The starting design was a 68-residue minibinder that lay with its third and fourth helices against the metallothiol transferase FosB from Alkalicoccobacillus.

Starting binder: ERRYTLREVLRELVRSGLVRPGTSLEEAARSGGEIVASLIYLFESGSIDSISERALRRHIAEIREELR

Target: MIQGLGHITFSVTNMARSVRFYQAILGASPTVHGEKTAYFEVAGLWIALNLEDGIPRKDIYDSYTHVAFSVRSQDLTRLRLLLESIDADILPGRNRSVEGEGDSIYFRDPDGHLLEFHTGNITQRKEHYKKTNPSLLTNFND

Folding the sequences together gives this model.
Amino acid sequence: MIQGLGHITFSVTNMARSVRFYQAILGASPTVHGEKTAYFEVAGLWIALNLEDGIPRKDIYDSYTHVAFSVRSQDLTRLRLLLESIDADILPGRNRSVEGEGDSIYFRDPDGHLLEFHTGNITQRKEHYKKTNPSLLTNFND
Amino acid sequence: ERRYTLREVLRELVRSGLVRPGTSLEEAARSGGEIVASLIYLFESGSIDSISERALRRHIAEIREELR
Repeated sequence: MIQGLGHITFSVTNMARSVRFYQAILGASPTVHGEKTAYFEVAGLWIALNLEDGIPRKDIYDSYTHVAFSVRSQDLTRLRLLLESIDADILPGRNRSVEGEGDSIYFRDPDGHLLEFHTGNITQRKEHYKKTNPSLLTNFND
Repeated sequence: ERRYTLREVLRELVRSGLVRPGTSLEEAARSGGEIVASLIYLFESGSIDSISERALRRHIAEIREELR
């Protein structure tokens, strides 16, 4: 039986650059740091960076596949300023508040991996769907 | 690629009329609004140690918007 999320690995082309990026956005130094590998341990997460230079990166930019980090609403302004201060690629269009869905900031890491700071949670999202699109809920129509 | 330390950022904020000359870091953080306070926090916590001119210009614009 699955016990939980073990880790997430990001493929990176420049270890020093990506360690600086993830150290900034995670607010922690790596606990394992070598030439080809870095690990961060924060908030019960194990985030891994693996050095893979010379591979194509185009398809990363075409995919909606992403990781969302849960953050508090009161920290969003500071986190946006952090992203701006490190010249992160912040994506427009989803930086809006929708009642019941929480707020989000979408951005890319230095290799184009899509990331999100998100204030909502799954319970809040399901309550929102009860009001707006109940057919999406698996326990709907009892 | 010009980069700005905390001291240099504060100097530019003073030049832009967004922070009063001679104000301490503590007073600037208390009185400067959420964006100035957050920038000082990010530098002092070690989350950043310098920013680009592009980032500085963006922050100046956002502080002006905050103050209206």

The binder mainly covered the target helix running through Arg78, Leu81, Leu82 and Ser85. From binder helix 3, Glu34 rested on target Thr77, Ile35 on Leu81, Ser38 and Tyr41 on Arg78, and Leu42 on Arg78, Leu81 and Leu82. Loop residues Ile48 and Ile51 leaned on target Ser85. From helix 4, Ala55, Arg58, His59 and Glu62 lined the stretch from target Arg80 to Ser85.

All structures and binding changes described here were predicted by computation, and none was checked by measurement. Every mutation was made in the binder, on the incumbent, meaning the best design so far.

Ser52→Val/Glu62→Asn came out far behind the starting design in the prediction. Ser52 had hydrogen-bonded to target Asp87, and Glu62 had formed a salt bridge with target Arg80 while sitting near the like-charged Glu84. Valine has no hydroxyl and asparagine no charge, so either loss could have mattered, but the mutant could not be placed reliably on the target.

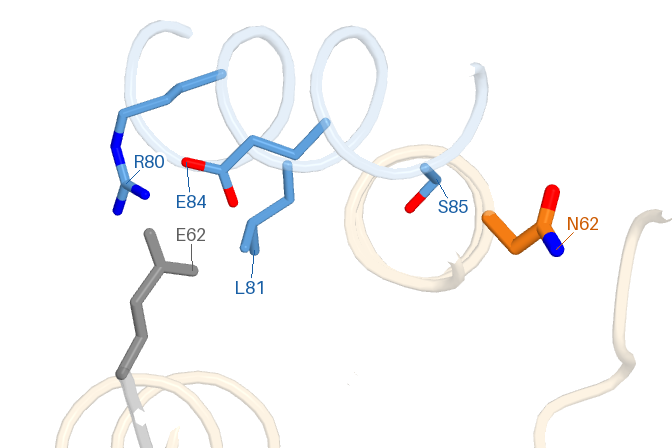
Glu62→Asn, overlaid on the earlier pose near target Arg80, Leu81, Glu84 and Ser85, with the old side chain gray, the new one orange and target residues blue. Only one of the repeated predictions is pictured each time, with dashes for its possible hydrogen bonds; the text goes by what most predictions agree on, which may be fewer bonds.

With Arg3→Gln/Tyr41→Glu, the modelled interaction got weaker. Arg3 had only grazed target Asp87, and glutamine made no lasting contact. Glu41 replaced the tyrosine's packing on target Arg78 with a salt bridge, and binder Glu34 gained a hydrogen bond to Thr77. An exposed charge pair may have been poor compensation for a broad aromatic surface.

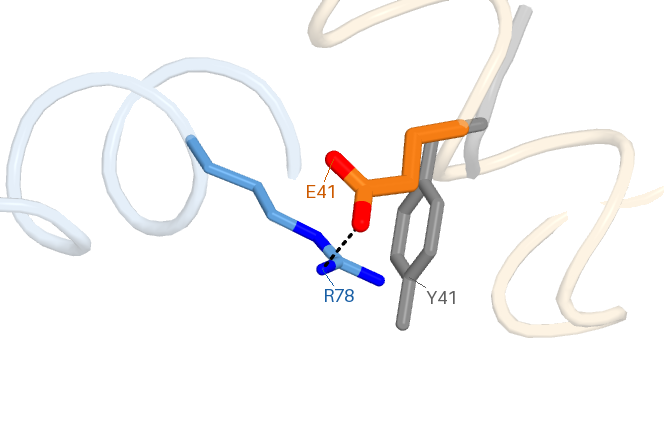
Tyr41→Glu beside target Arg78.

Glu34→Arg/Glu62→Gln was predicted to diminish binding. Arg34 let go of target Thr77, perhaps because a positive charge was unwelcome near target Arg78. Gln62 turned the repulsion with Glu84 into a hydrogen bond but gave up the salt bridge to Arg80. The cost could not be assigned to either mutation.

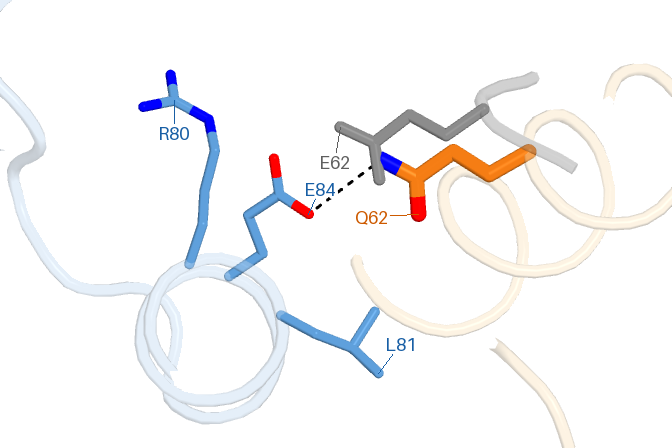
Glu62→Gln with target Arg80, Leu81 and Glu84.

Tyr41→Gln on its own came out behind in the prediction. The ring had lain against target Arg78, whereas glutamine hardly reached it. Together with the glutamate mutant, this suggested that the position benefited from aromatic packing that a slimmer polar side chain could not supply.

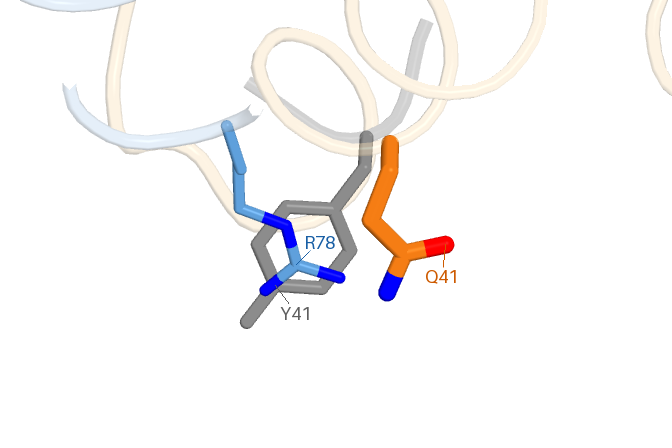
Tyr41→Gln next to target Arg78.

Ser38→Ala/Arg54→Ala was predicted to be damaging, and the starting design remained the incumbent. Ala38 still touched target Arg78 but could not make the serine's hydrogen bond to it, while Ala54 lost a faint contact with Asp87. Binder Ala55 also came away from target Ser85. A new hydrogen bond from Glu34 to target Thr77 apparently did not cover these losses.

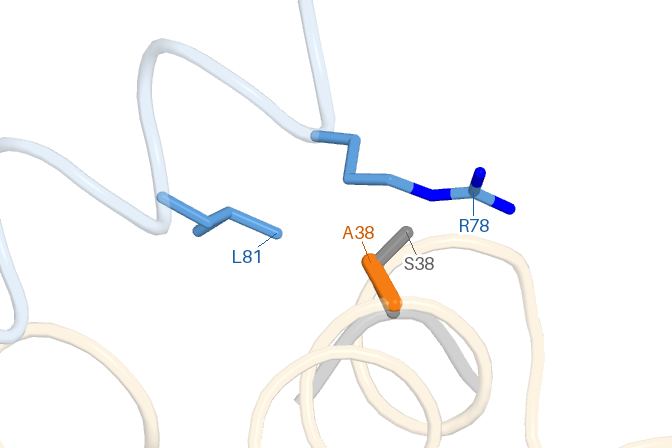
Ser38→Ala near target Arg78 and Leu81.

Ile35→Asn/Ser38→Met was predicted to boost binding and became the incumbent. Met38 gave up the hydrogen bond to target Arg78 but packed on both that residue and Leu82, a hydrophobic reach that serine lacked. Asn35 only skimmed Arg78 and Leu81, where isoleucine had sat firmly on Leu81.

The whole binder also shifted. Its Arg3 formed a salt bridge with target Asp87, and its Glu34 moved from Thr77 onto Arg78, near the like-charged Asp75. Tyr41 and Leu42 left Arg78. The gain may therefore have owed as much to the new seating as to either side chain.

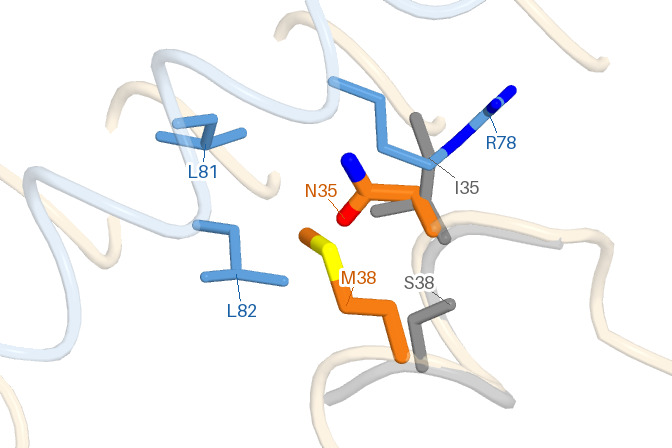
Ser38→Met and Ile35→Asn with target Arg78, Leu81 and Leu82, the old binder superposed on the new pose.

Arg3→His/Glu34→Asp weakened the modelled interaction. Asp34 behaved much like the glutamate, keeping a salt bridge to target Arg78 and staying near Asp75. The shorter, mostly neutral His3 lost the salt bridge to Asp87, which seemed the likelier cause, although binder Leu42 also slipped off target Ile86.

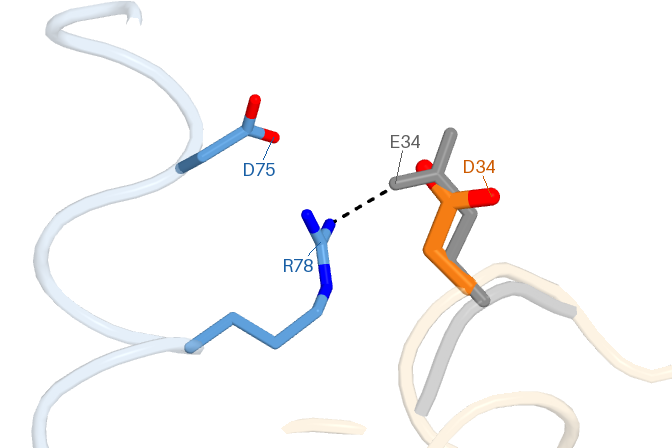
Glu34→Asp with target Asp75 and Arg78.

Gly46→Tyr/Ser47→Asn fell far behind in the prediction, with no dependable binding pose. In the incumbent, this binder loop lay beside another target helix: Gly46 brushed Arg20 and Gln23, and Ser47 hydrogen-bonded to the Arg20 backbone and to Gln23. Larger residues may have crowded that approach, and losing glycine may have strained the turn.

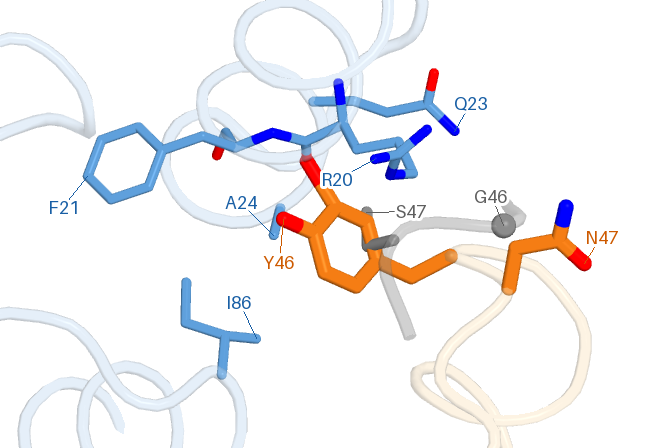
Gly46→Tyr and Ser47→Asn near target Arg20, Phe21, Gln23, Ala24 and Ile86.

Asn35→Lys was predicted to be severely damaging. The asparagine had made only light contact with target Arg78 and Leu81, yet the mutant had no credible placement. A long, positively charged side chain next to Arg78 plausibly brought repulsion that neither isoleucine nor asparagine had caused.

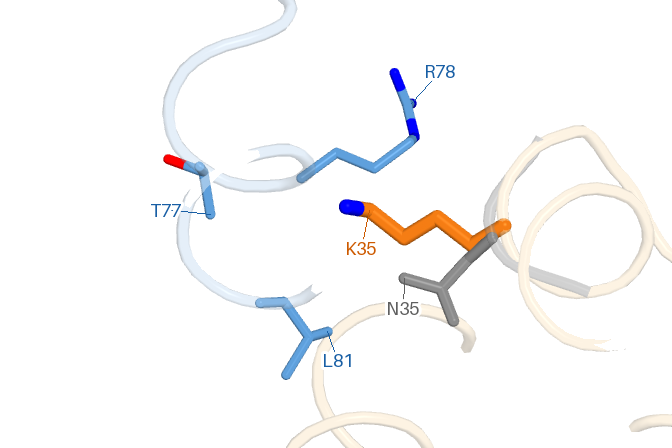
Asn35→Lys, overlaid on the earlier pose by target Thr77, Arg78 and Leu81.

Met38→Leu was predicted to be tolerated, about level with the incumbent, so methionine stayed. Leucine packed on the same target residues, Arg78 and Leu82, although binder Leu42 lost its hold on Leu82 and Ile86. An aliphatic side chain of similar size seemed able to do methionine's job.

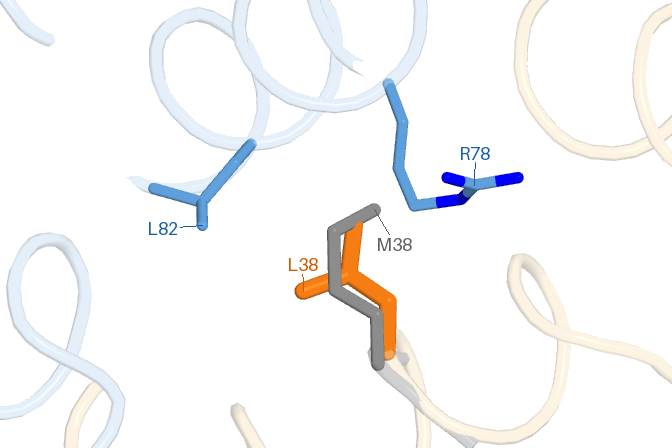
Met38→Leu against target Arg78 and Leu82.

For Arg3→Ser/Met38→Val, the modelled interaction got much weaker. Ser3 could not keep the salt bridge to target Asp87, and the short Val38 reached Arg78 but not Leu82. Binder Leu42 also left target Ile86, and Ser47 lost its hydrogen bond to Gln23. Shortening both side chains appeared to loosen the interface well beyond the mutated sites.

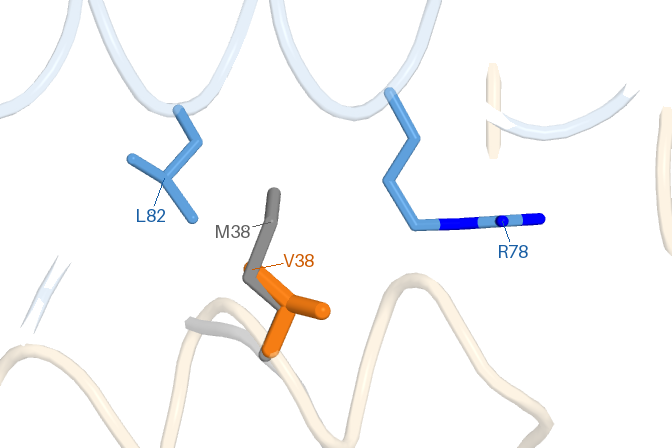
Met38→Val with target Arg78 and Leu82.

Ile48→Val/Ile51→Lys was predicted to diminish binding sharply. These loop isoleucines had covered target Ile86 and Ser85, respectively. Trimming one and charging the other probably undermined a nonpolar patch, though the mutant's pose was too uncertain to show how.

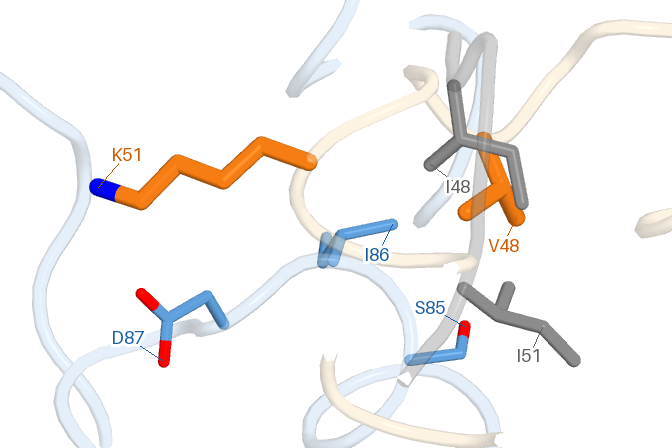
Ile48→Val and Ile51→Lys near target Ser85, Ile86 and Asp87.

Glu34→Gln/Ser47→Trp came out far behind in the prediction and could not be docked with any certainty. Glutamine removed the charge that had paired with target Arg78. Tryptophan put a large ring where a small hydroxyl had bonded to Gln23 and the Arg20 backbone. Both replacements of Ser47 had thus fared very poorly, though each came with another mutation.

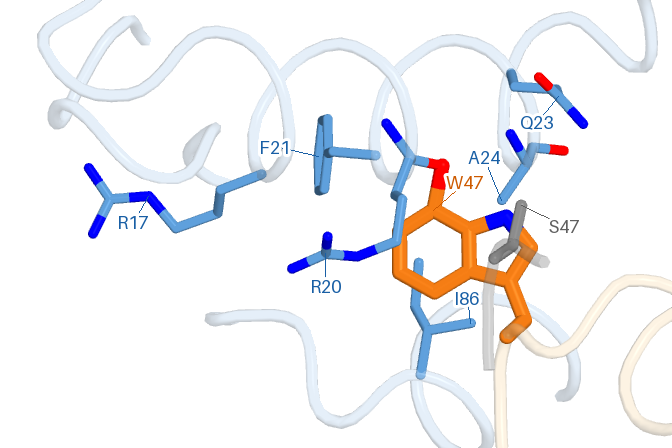
Ser47→Trp among target Arg17, Arg20, Phe21, Gln23, Ala24 and Ile86.

Met38→Ile/Ile48→Asn was predicted to be highly damaging, and again no trustworthy pose emerged. Isoleucine, like valine, branches close to the backbone and may have fitted target Arg78 and Leu82 less well than methionine. Asn48 put a polar group where a hydrocarbon had met target Ile86. Either change might have been responsible.

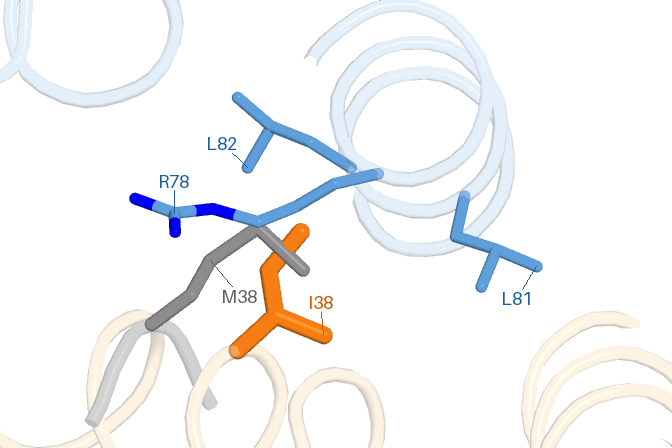
Met38→Ile with target Arg78, Leu81 and Leu82.

His59→Ile came out ahead in the prediction and took over as the incumbent. Histidine had packed on target Leu81 and hydrogen-bonded to Ser85, and isoleucine kept only the packing. Binder Asn35 meanwhile gained a hydrogen bond to target Arg78. A fully nonpolar partner for Leu81, perhaps helped by that new bond, seemed to outweigh the lost polar contact.

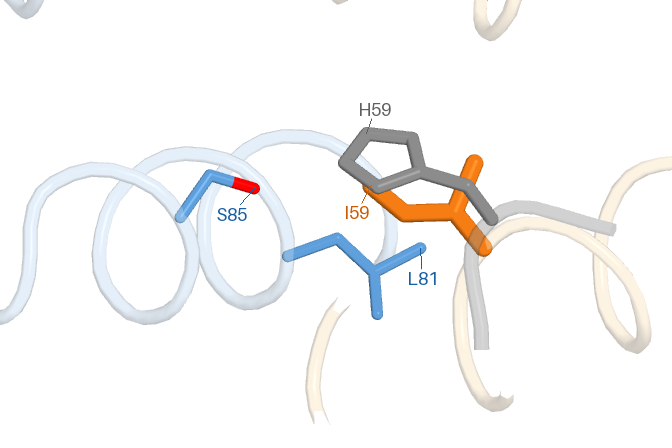
His59→Ile beside target Leu81 and Ser85.

Met38→Phe made the modelled interaction far weaker. The ring touched the same target residues as methionine now did, Arg78, Leu81 and Leu82, while binder Leu42 lost contact with Leu82. The rigid ring may have displaced its neighbour, but the leucine mutant had lost that contact too without penalty, so the contacts did not explain the size of the drop.

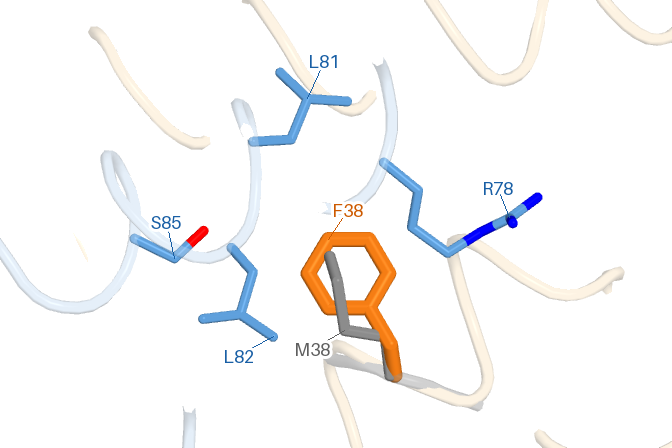
Met38→Phe among target Arg78, Leu81, Leu82 and Ser85.

Leu42→Ile/Glu62→Gln was predicted to be advantageous and became the incumbent. Ile42 kept target Leu82 but no longer reached Ala24 or Ile86, and binder Met38 came off Leu81. Gln62 lay on target Thr77 and Leu81, as the glutamate had. These contacts offered no clear reason for the gain. Unlike in the earlier Gln62 mutant, there was no Arg80 salt bridge to lose, so a neutral amide may have suited this largely nonpolar spot, but the two mutations were not separated.

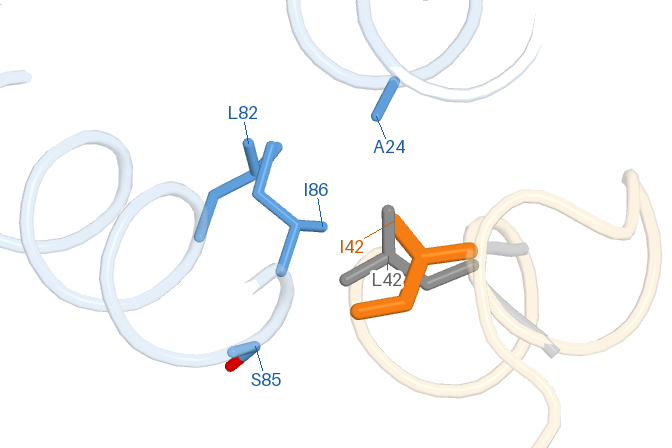
Leu42→Ile with target Ala24, Leu82, Ser85 and Ile86.

That mutant was the best design overall. It carried Ile35→Asn/Ser38→Met/Leu42→Ile/His59→Ile/Glu62→Gln, had a confidently modelled interface, and came out far ahead of the start in the prediction.

Final binder: ERRYTLREVLRELVRSGLVRPGTSLEEAARSGGENVAMLIYIFESGSIDSISERALRRIIAQIREELR

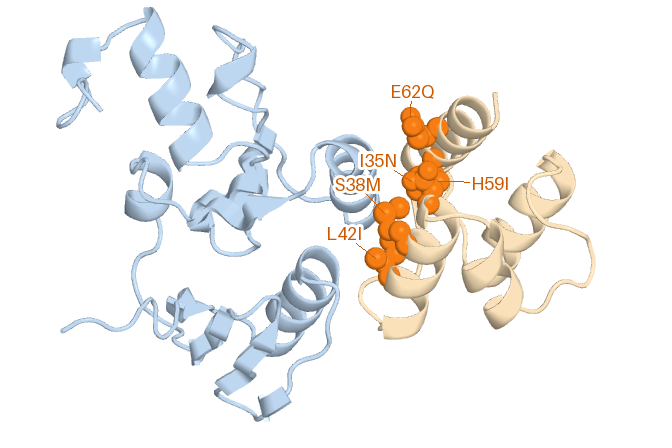
The final complex, with the target pale blue, the binder pale orange and the side chains that differ from the start as orange spheres.

On this target, the predictions favored an aliphatic core over Leu81, Leu82, Ser85 and Ile86. Binder position 38 did best with methionine or leucine, reaching across target Arg78 to Leu82. Isoleucines at binder positions 42, 59, 51 and 48 covered Leu82, Leu81, Ser85 and Ile86, respectively, and a neutral Gln62 lay over Thr77 and Leu81.

Around that core, the favored design matched the target's charges. Binder Glu34 and Glu66 formed salt bridges with target Arg78, which also hydrogen-bonded to Asn35. Binder Arg3 paired with Asp87, and Arg58 with Glu84. On the other target helix, the small Ser47 bonded to Gln23 and the Arg20 backbone, and the Ser45 backbone to Gln23. Binder Tyr41, whose replacement had been tested only in the starting pose, finished against target Gln23 and Gly27, hydrogen-bonded to the backbone of Gln23 and Ala28.

Single mutations argued against lysine at binder position 35, phenylalanine at 38 and glutamine at 41. Less certainly, because the evidence came from paired mutations, the predictions also disfavored losing Arg3 or the negative charge at 34, placing valine or isoleucine at 38, enlarging Gly46 or Ser47, and making the isoleucines at 48 and 51 smaller or polar.